Q: The target is an archaeal PIN domain-containing protein: MIVIDASAIAKYILKEEGWEHLEQYLAMGPVSVDHALLEVTNAVWKHFVLYEWVDKEIAEKMFRAIDLLPNVIPFERFQGYLKEAREIAVECRISVYDSLYISQARKYGTLLTSDKKQGKIAEGLGINVIFI

The starting binder is an antibody Fv: VH: QVQLKESGPGLVAPSQSLSITCTVSGFSLTSSAVHWVRQPPGKGLEWLGVIWKNGETAYNSALMSRVSISKDNSKSQVFLKMKSLQTDDTAMYYCARSTRKNIYTNSQEWYWGQGTSVTVSS VL: QAVVTQESALTTSPGETVTLTCRSSTGAVTTRNLANWVQEKPDHLFTGLIGGTTYRIPGVPARFSGSLIGDKAALTITGAQTEDEAIYFCALRYGLAIVFGGGTKLTVL

Here is the predicted structure of the unmutated complex.
Amino acid sequence: MIVIDASAIAKYILKEEGWEHLEQYLAMGPVSVDHALLEVTNAVWKHFVLYEWVDKEIAEKMFRAIDLLPNVIPFERFQGYLKEAREIAVECRISVYDSLYISQARKYGTLLTSDKKQGKIAEGLGINVIFI
Amino acid sequence: QVQLKESGPGLVAPSQSLSITCTVSGFSLTSSAVHWVRQPPGKGLEWLGVIWKNGETAYNSALMSRVSISKDNSKSQVFLKMKSLQTDDTAMYYCARSTRKNIYTNSQEWYWGQGTSVTVSS
Amino acid sequence: QAVVTQESALTTSPGETVTLTCRSSTGAVTTRNLANWVQEKPDHLFTGLIGGTTYRIPGVPARFSGSLIGDKAALTITGAQTEDEAIYFCALRYGLAIVFGGGTKLTVL
Repeated sequence: MIVIDASAIAKYILKEEGWEHLEQYLAMGPVSVDHALLEVTNAVWKHFVLYEWVDKEIAEKMFRAIDLLPNVIPFERFQGYLKEAREIAVECRISVYDSLYISQARKYGTLLTSDKKQGKIAEGLGINVIFI
Repeated sequence: QVQLKESGPGLVAPSQSLSITCTVSGFSLTSSAVHWVRQPPGKGLEWLGVIWKNGETAYNSALMSRVSISKDNSKSQVFLKMKSLQTDDTAMYYCARSTRKNIYTNSQEWYWGQGTSVTVSS
Repeated sequence: QAVVTQESALTTSPGETVTLTCRSSTGAVTTRNLANWVQEKPDHLFTGLIGGTTYRIPGVPARFSGSLIGDKAALTITGAQTEDEAIYFCALRYGLAIVFGGGTKLTVL
């Protein structure tokens, strides 16, 4: 089973270059942690409010798309991964947020990410990584 | 009367660092993004990076190991720092303000500084 | 890695309509690319013309318009004037980055 992290979900929602390649992996039924919904919502907020690169209509479409993500991606509660995530975060000197996805990917075997640094750390921990 | 004015060293030796200051007026750095762009002699424009109103930055991936952008909102100044200069870093350097006209459109307004010349030579 | 391509030079006459184009190496230009057009005049005087594909920046003459034509962004000058002789750059957004085209030298004879 594939774990999809917030970076890959954000790439899909924001329609970043190459976002179309994520459609095949979304069809495979990936899982994530619920914290991803907060991270992706904040990324849309940045594009609308901070960067000023999307208008209100587009931002609202993106927020609605995020509201529909649980119909396609099972989101597990982050609390189930928190103990291992903080051990990973301390050992690897990365954020606890990023470590949630690595902890989940240890359980399920594969991490799907668009973050090269995240993916390299996961590979170093013996996790199979799909870079998108 | 939006204005941006770049001030830099003019001449820099190879391997040294560059610092350029963009002094702005007619708008607040807390309300607009400022970009850095350069134009080598006889060539086109190259985007270097941006600092957004909250202080977050993004950089041209080809240059990001050498480029740093910061600002001082209270002094209305934006700073470009660039290390390990080579002769092909010789260029006119510009700062430019970008802002969205309103939240209902993707309308963008861009206002450019006059530029400052930087020559990298021994 | 994206490359933005413009005509290297175009010639027009006063009163004529001329269209400059801006192509992306990654595919069709869309409104997500937020095409910007900037005019360079001597000596290194840069003036923003069009932002966000179609928006004419305040103070820019009404003869300048921006659009998407086919898979490209376009700058159209309707009724070109001799003072429009300049170099015109387009810029396209890719994620958090901006990439400039090589510029089009417009001659008005």

Where do they meet?

A: Mainly along target residues K46 to K56, where a loop carrying E52 and W53 runs between helices. Binder residues are marked heavy or light and numbered sequentially along each chain; unmarked residues are the target's. Every structure and effect on binding here is a computed prediction, not a measurement.

Q: Heavy R100, in CDR-H3, hydrogen-bonds to the backbones of F48 and V54 and lies against F48 and E52, holding E52 by a salt bridge and its own backbone. Is binding preserved in heavy R100Y?

A: No, predicted binding is greatly reduced, and no reliable pose emerges. Tyrosine probably cannot reproduce arginine's spread of hydrogen bonds. The starting sequence remains the working design.

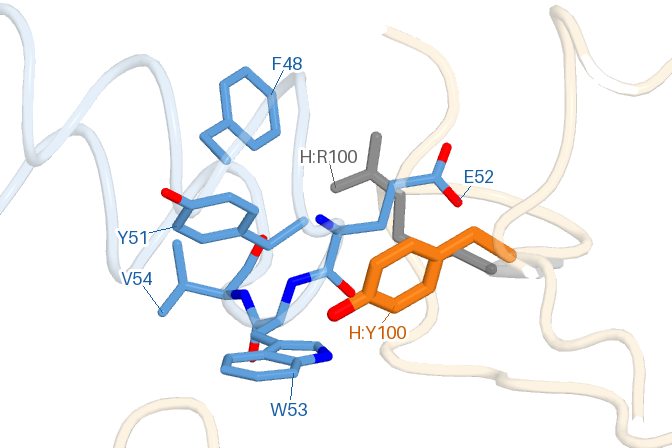
Heavy R100Y overlaid on the earlier pose, with the old side chain gray, the new one orange, and target residues including F48, E52 and V54 blue. Here and below, any dashes link polar atoms that lie close in one sampled model; a bond that most other predictions lack is treated as absent in the text.

Q: How does heavy R100F, replacing that same arginine, rate for affinity: positive, negative or null?

A: Strongly negative, by prediction. The binder's placement is uncertain, but a phenyl ring has no hydrogen bonds to offer the target backbone, which may be why.

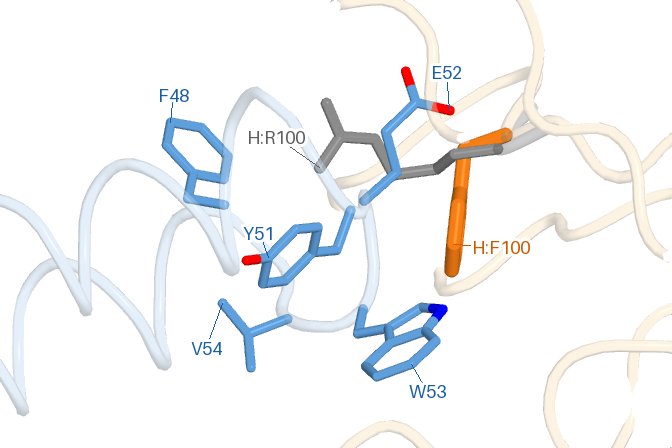
Heavy R100F overlaid on the earlier pose, beside target F48, E52 and V54.

Q: Neighboring heavy T99 only grazes E52. Is heavy T99V bad news for binding?

A: No, it's predicted to be good news, and it enters the working design. Valine also just grazes E52, while heavy E56 gains a hydrogen bond to Y51 and heavy Y104 settles against K56. The benefit may be indirect, through loop shape; valine's own contact doesn't explain it.

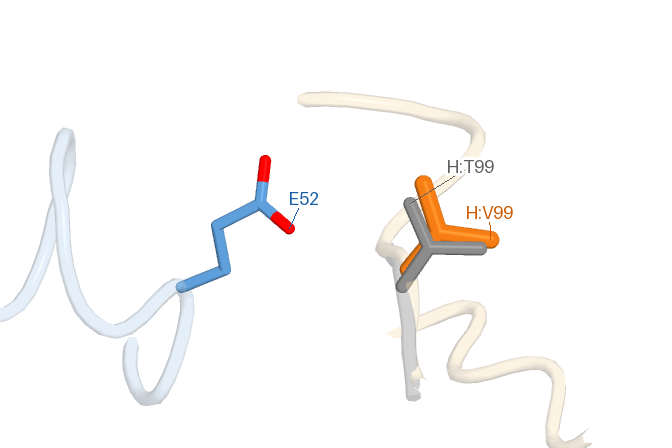
Heavy T99V beside target E52.

Q: Light L34, in CDR-L1, rests against W53. Good or bad for binding: light L34M?

A: Neither, as modelled, so leucine stays. Methionine also rests on W53, though heavy E56 loses its hydrogen bond to Y51. One nonpolar side chain seems to stand in for the other.

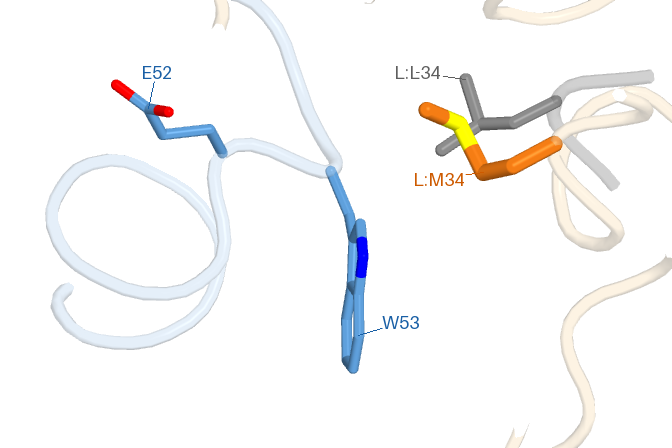
Light L34M with target E52 and W53.

Q: Light Y94, in CDR-L3, lies against E17. Does light Y94W give better affinity than the working design has?

A: No, predicted affinity is about equal, and tyrosine stays. Tryptophan keeps the E17 contact, while the bond from heavy E56 to Y51 drops out. The larger ring apparently adds little.

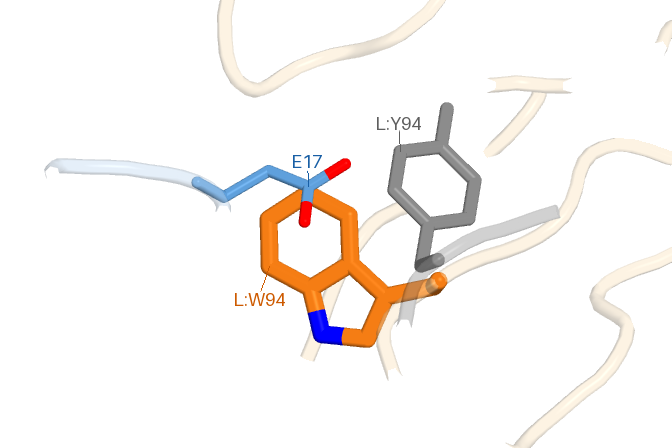
Light Y94W beside target E17.

Q: Light L96, in the same loop, touches Y51 and W53. Is binding preserved in light L96R?

A: Yes, essentially preserved in the prediction, though the substitution isn't adopted. Arginine touches W53 but leaves Y51, and heavy E56 loses its salt bridge with K46. Arginine's long hydrocarbon stem may partly mimic leucine.

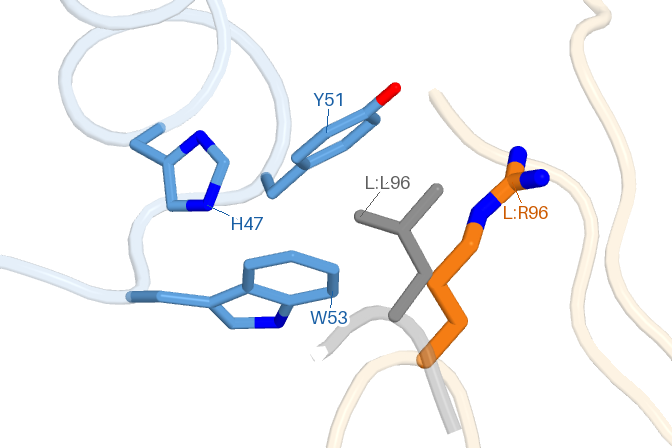
Light L96R among target H47, Y51 and W53.

Q: Light R32, in CDR-L1, leans on K15. Rate light R32N as positive, negative or null for affinity.

A: Null is the expectation, so arginine remains. Asparagine merely brushes L14 and K15, suggesting that close contact with K15 contributes little in this design.

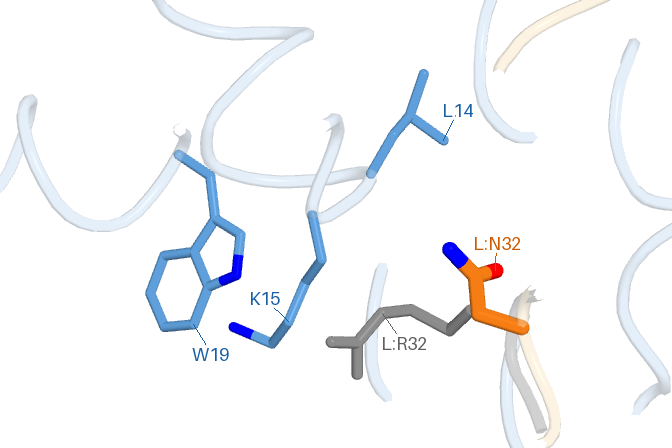
Light R32N near target L14, K15 and W19.

Q: Heavy R100 engages F48, E52 and V54. Is heavy R100G bad news for binding?

A: Yes, very bad news in the prediction, with no dependable pose. Glycine removes the side chain that bonds to the target and may also loosen CDR-H3.

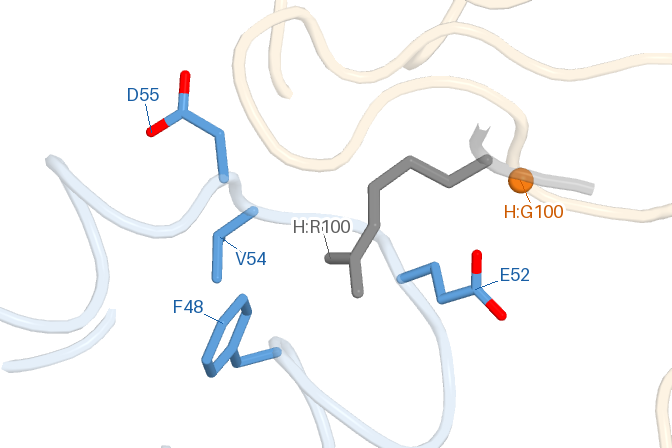
Heavy R100G with target F48, E52, V54 and D55.

Q: Good or bad for binding: heavy R100I, at that same contact with F48, E52 and V54?

A: Bad, with a large computed drop. The complex has no trustworthy arrangement to inspect, but branched, nonpolar bulk presumably replaces neither arginine's reach nor its hydrogen bonds.

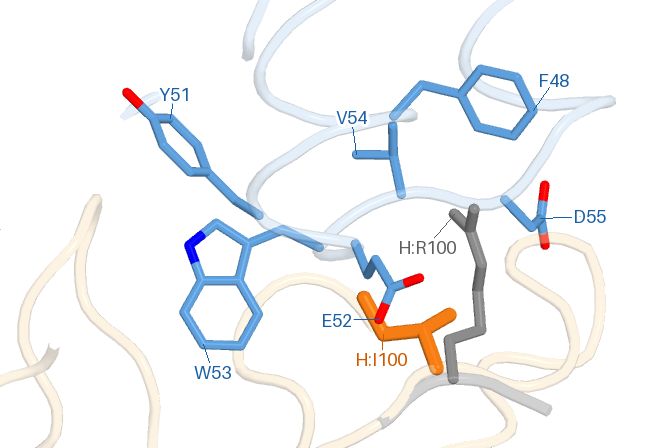
Heavy R100I overlaid on the earlier pose, near target F48, E52 and V54.

Q: Light L96 still sits against Y51 and W53. Does light L96D give better affinity than the working design has?

A: No, far poorer predicted affinity, and the pose is uncertain. Since leucine and arginine both serve here, the likely trouble is a short, negatively charged side chain that covers aromatic rings poorly and is costly to bury.

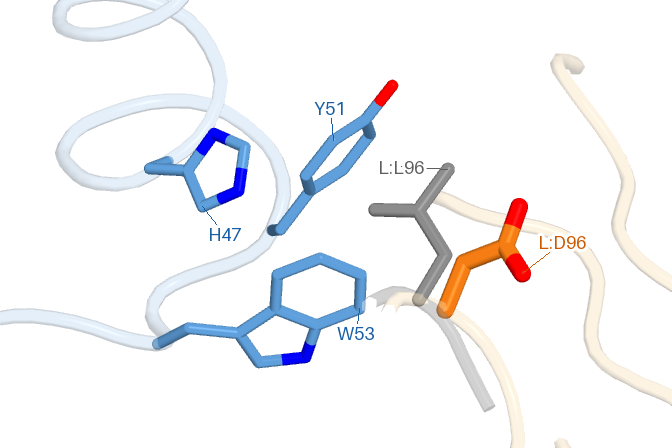
Light L96D among target H47, Y51 and W53.

Q: Heavy Y104, in CDR-H3, rests on K56. Is binding preserved in heavy Y104E?

A: Preserved and improved, as predicted binding goes, so it joins heavy T99V in the working design. Glutamate forms a salt bridge with K56, plausibly a better match for lysine's charge.

Other contacts shift too. Heavy N106 meets D55, the backbone of light R32 hydrogen-bonds to W53, and light R93 bonds to the backbone of Y51. Meanwhile heavy W52 leaves W53, light R32 leaves K15, and heavy R100 loses its salt bridge with E52.

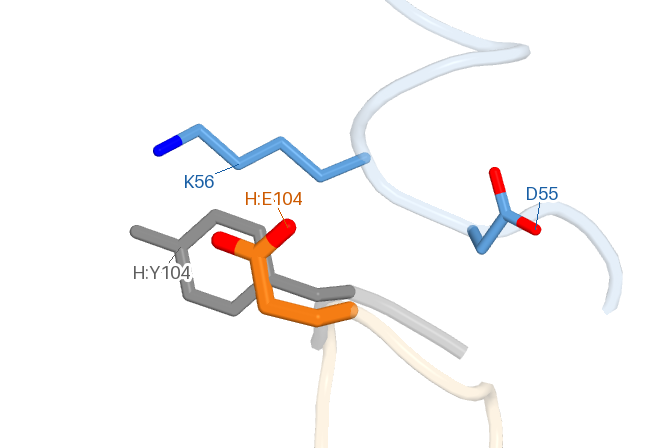
Heavy Y104E beside target D55 and K56.

Q: Light L34 lies against W53. Is light L34R positive, negative or null for affinity?

A: Sharply negative, as computed, so leucine stays. Arginine hydrogen-bonds to the backbone of E52 but gives up the W53 contact, and light R32 loses its backbone bond to W53. With methionine tolerated, this position seems to need nonpolar contact with that ring.

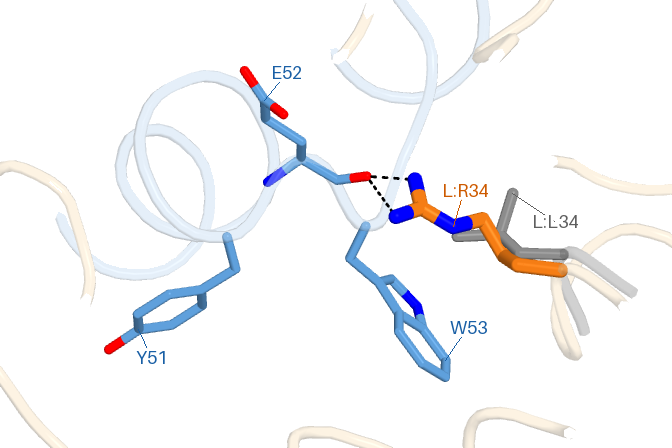
Light L34R with target Y51, E52 and W53.

Q: Heavy R100 now lacks its salt bridge but still hydrogen-bonds with F48, E52 and V54. Is heavy R100S bad news?

A: Yes, predicted binding falls steeply, and no convincing pose appears. Serine can hydrogen-bond, but is probably too short to span the backbones of F48 and V54.

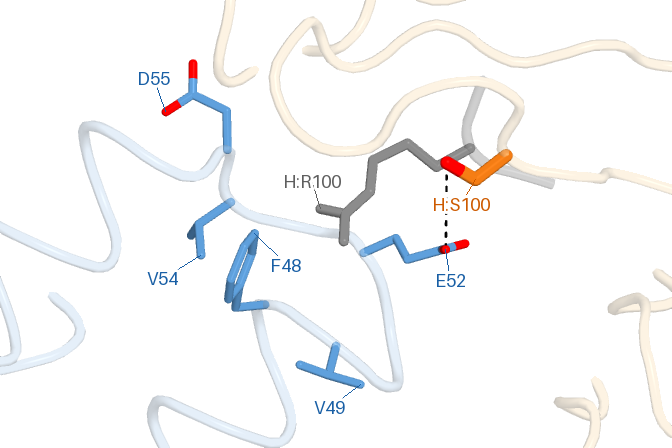
Heavy R100S near target F48, E52 and V54.

Q: Light G95, in CDR-L3, hardly reaches W53. Good or bad for binding: light G95Q?

A: Good, according to the prediction, and the working design takes it on. Glutamine hydrogen-bonds to E16 and H47 and nestles against both, as well as W53. It appears to fill unused space, with an amide suited to those polar neighbors.

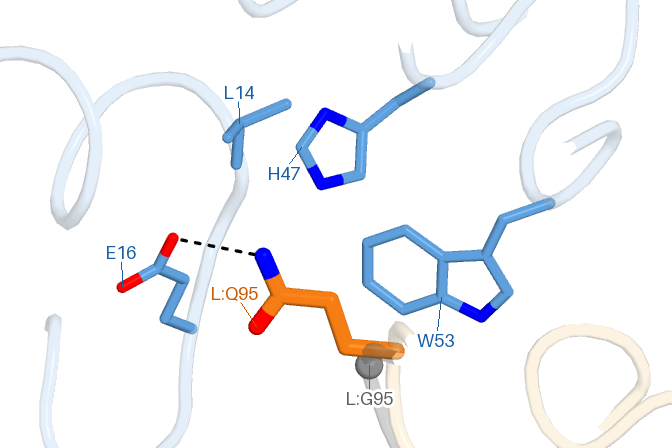
Light G95Q among target L14, E16, H47 and W53.

Q: Heavy R100 keeps its hold on F48, E52 and V54. Does heavy R100M give better affinity than this working design has?

A: No, much poorer expected affinity, without a reliable pose. Methionine is long and flexible, so length alone seems insufficient without arginine's charged, hydrogen-bonding tip.

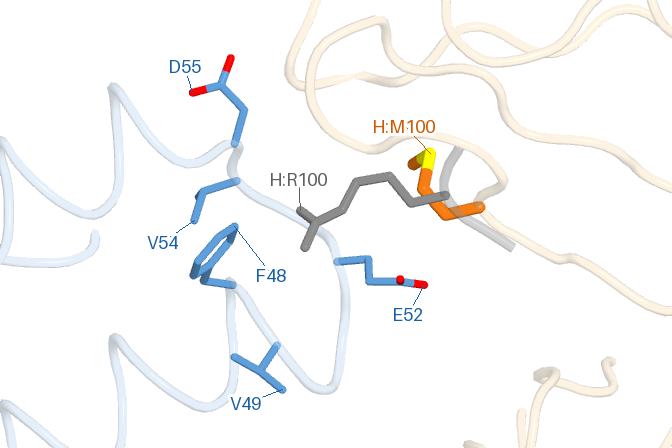
Heavy R100M beside target F48, E52 and V54.

Q: Light R32 now hydrogen-bonds to the backbone of L14 and lies against W53, bonding to it through its own backbone. Is binding preserved in light R32W?

A: No, modelled binding is much reduced, so arginine stays. Tryptophan lies against V54 and M62 instead. Heavy W52 gains contact with L50 and W53, and heavy R100 regains its E52 salt bridge, but hydrogen bonds vanish from heavy E56 and light R93 to Y51, and from light Q95 to H47. Asparagine is tolerated in an earlier design, so the ring's bulk may be displacing this network.

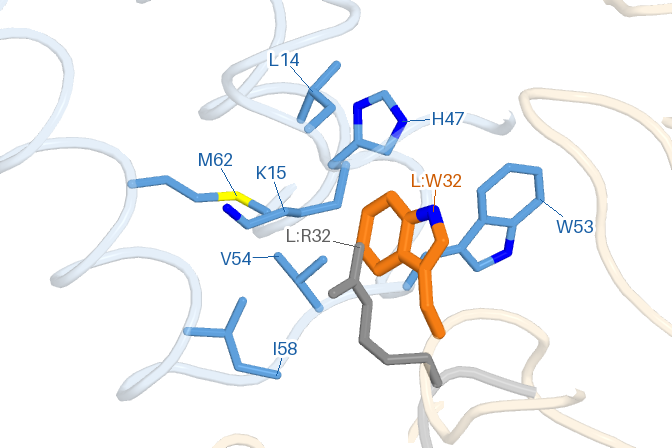
Light R32W with target L14, W53, V54 and M62.

Q: Which design comes out best overall?

A: The one combining heavy T99V, heavy Y104E and light G95Q. It has a confidently modelled interface and far better predicted binding than the start: VH: QVQLKESGPGLVAPSQSLSITCTVSGFSLTSSAVHWVRQPPGKGLEWLGVIWKNGETAYNSALMSRVSISKDNSKSQVFLKMKSLQTDDTAMYYCARSVRKNIETNSQEWYWGQGTSVTVSS VL: QAVVTQESALTTSPGETVTLTCRSSTGAVTTRNLANWVQEKPDHLFTGLIGGTTYRIPGVPARFSGSLIGDKAALTITGAQTEDEAIYFCALRYQLAIVFGGGTKLTVL

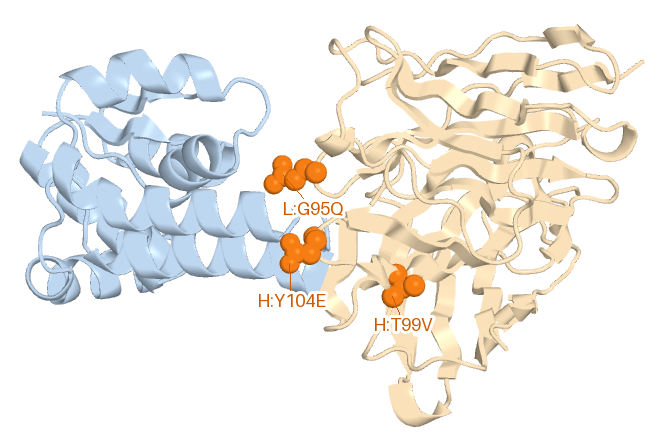
The whole final complex, with the target pale blue, the binder pale orange, and side chains that differ from the start as orange spheres.

Q: What does this target want from a binder?

A: The predictions favor hydrogen bonds to the target backbone from F48 to V54, above all from arginine at heavy 100. They also favor an acidic side chain at heavy 104 facing K56, glutamine at light 95 reaching E16 and H47, and valine at heavy 99, perhaps for loop shape. Around Y51 and W53, they prefer a nonpolar side chain at light 34 and one with enough hydrocarbon at light 96. Heavy CDR-H2 adds contacts with K46, L50, Y51 and E52, though no substitution tests their worth.

They disfavor aromatic, aliphatic or small replacements for heavy R100, along with arginine at light 34, aspartate at light 96 and tryptophan at light 32. A new contact seems a poor trade when it disrupts the packing and hydrogen bonds that the light chain makes around Y51 and W53.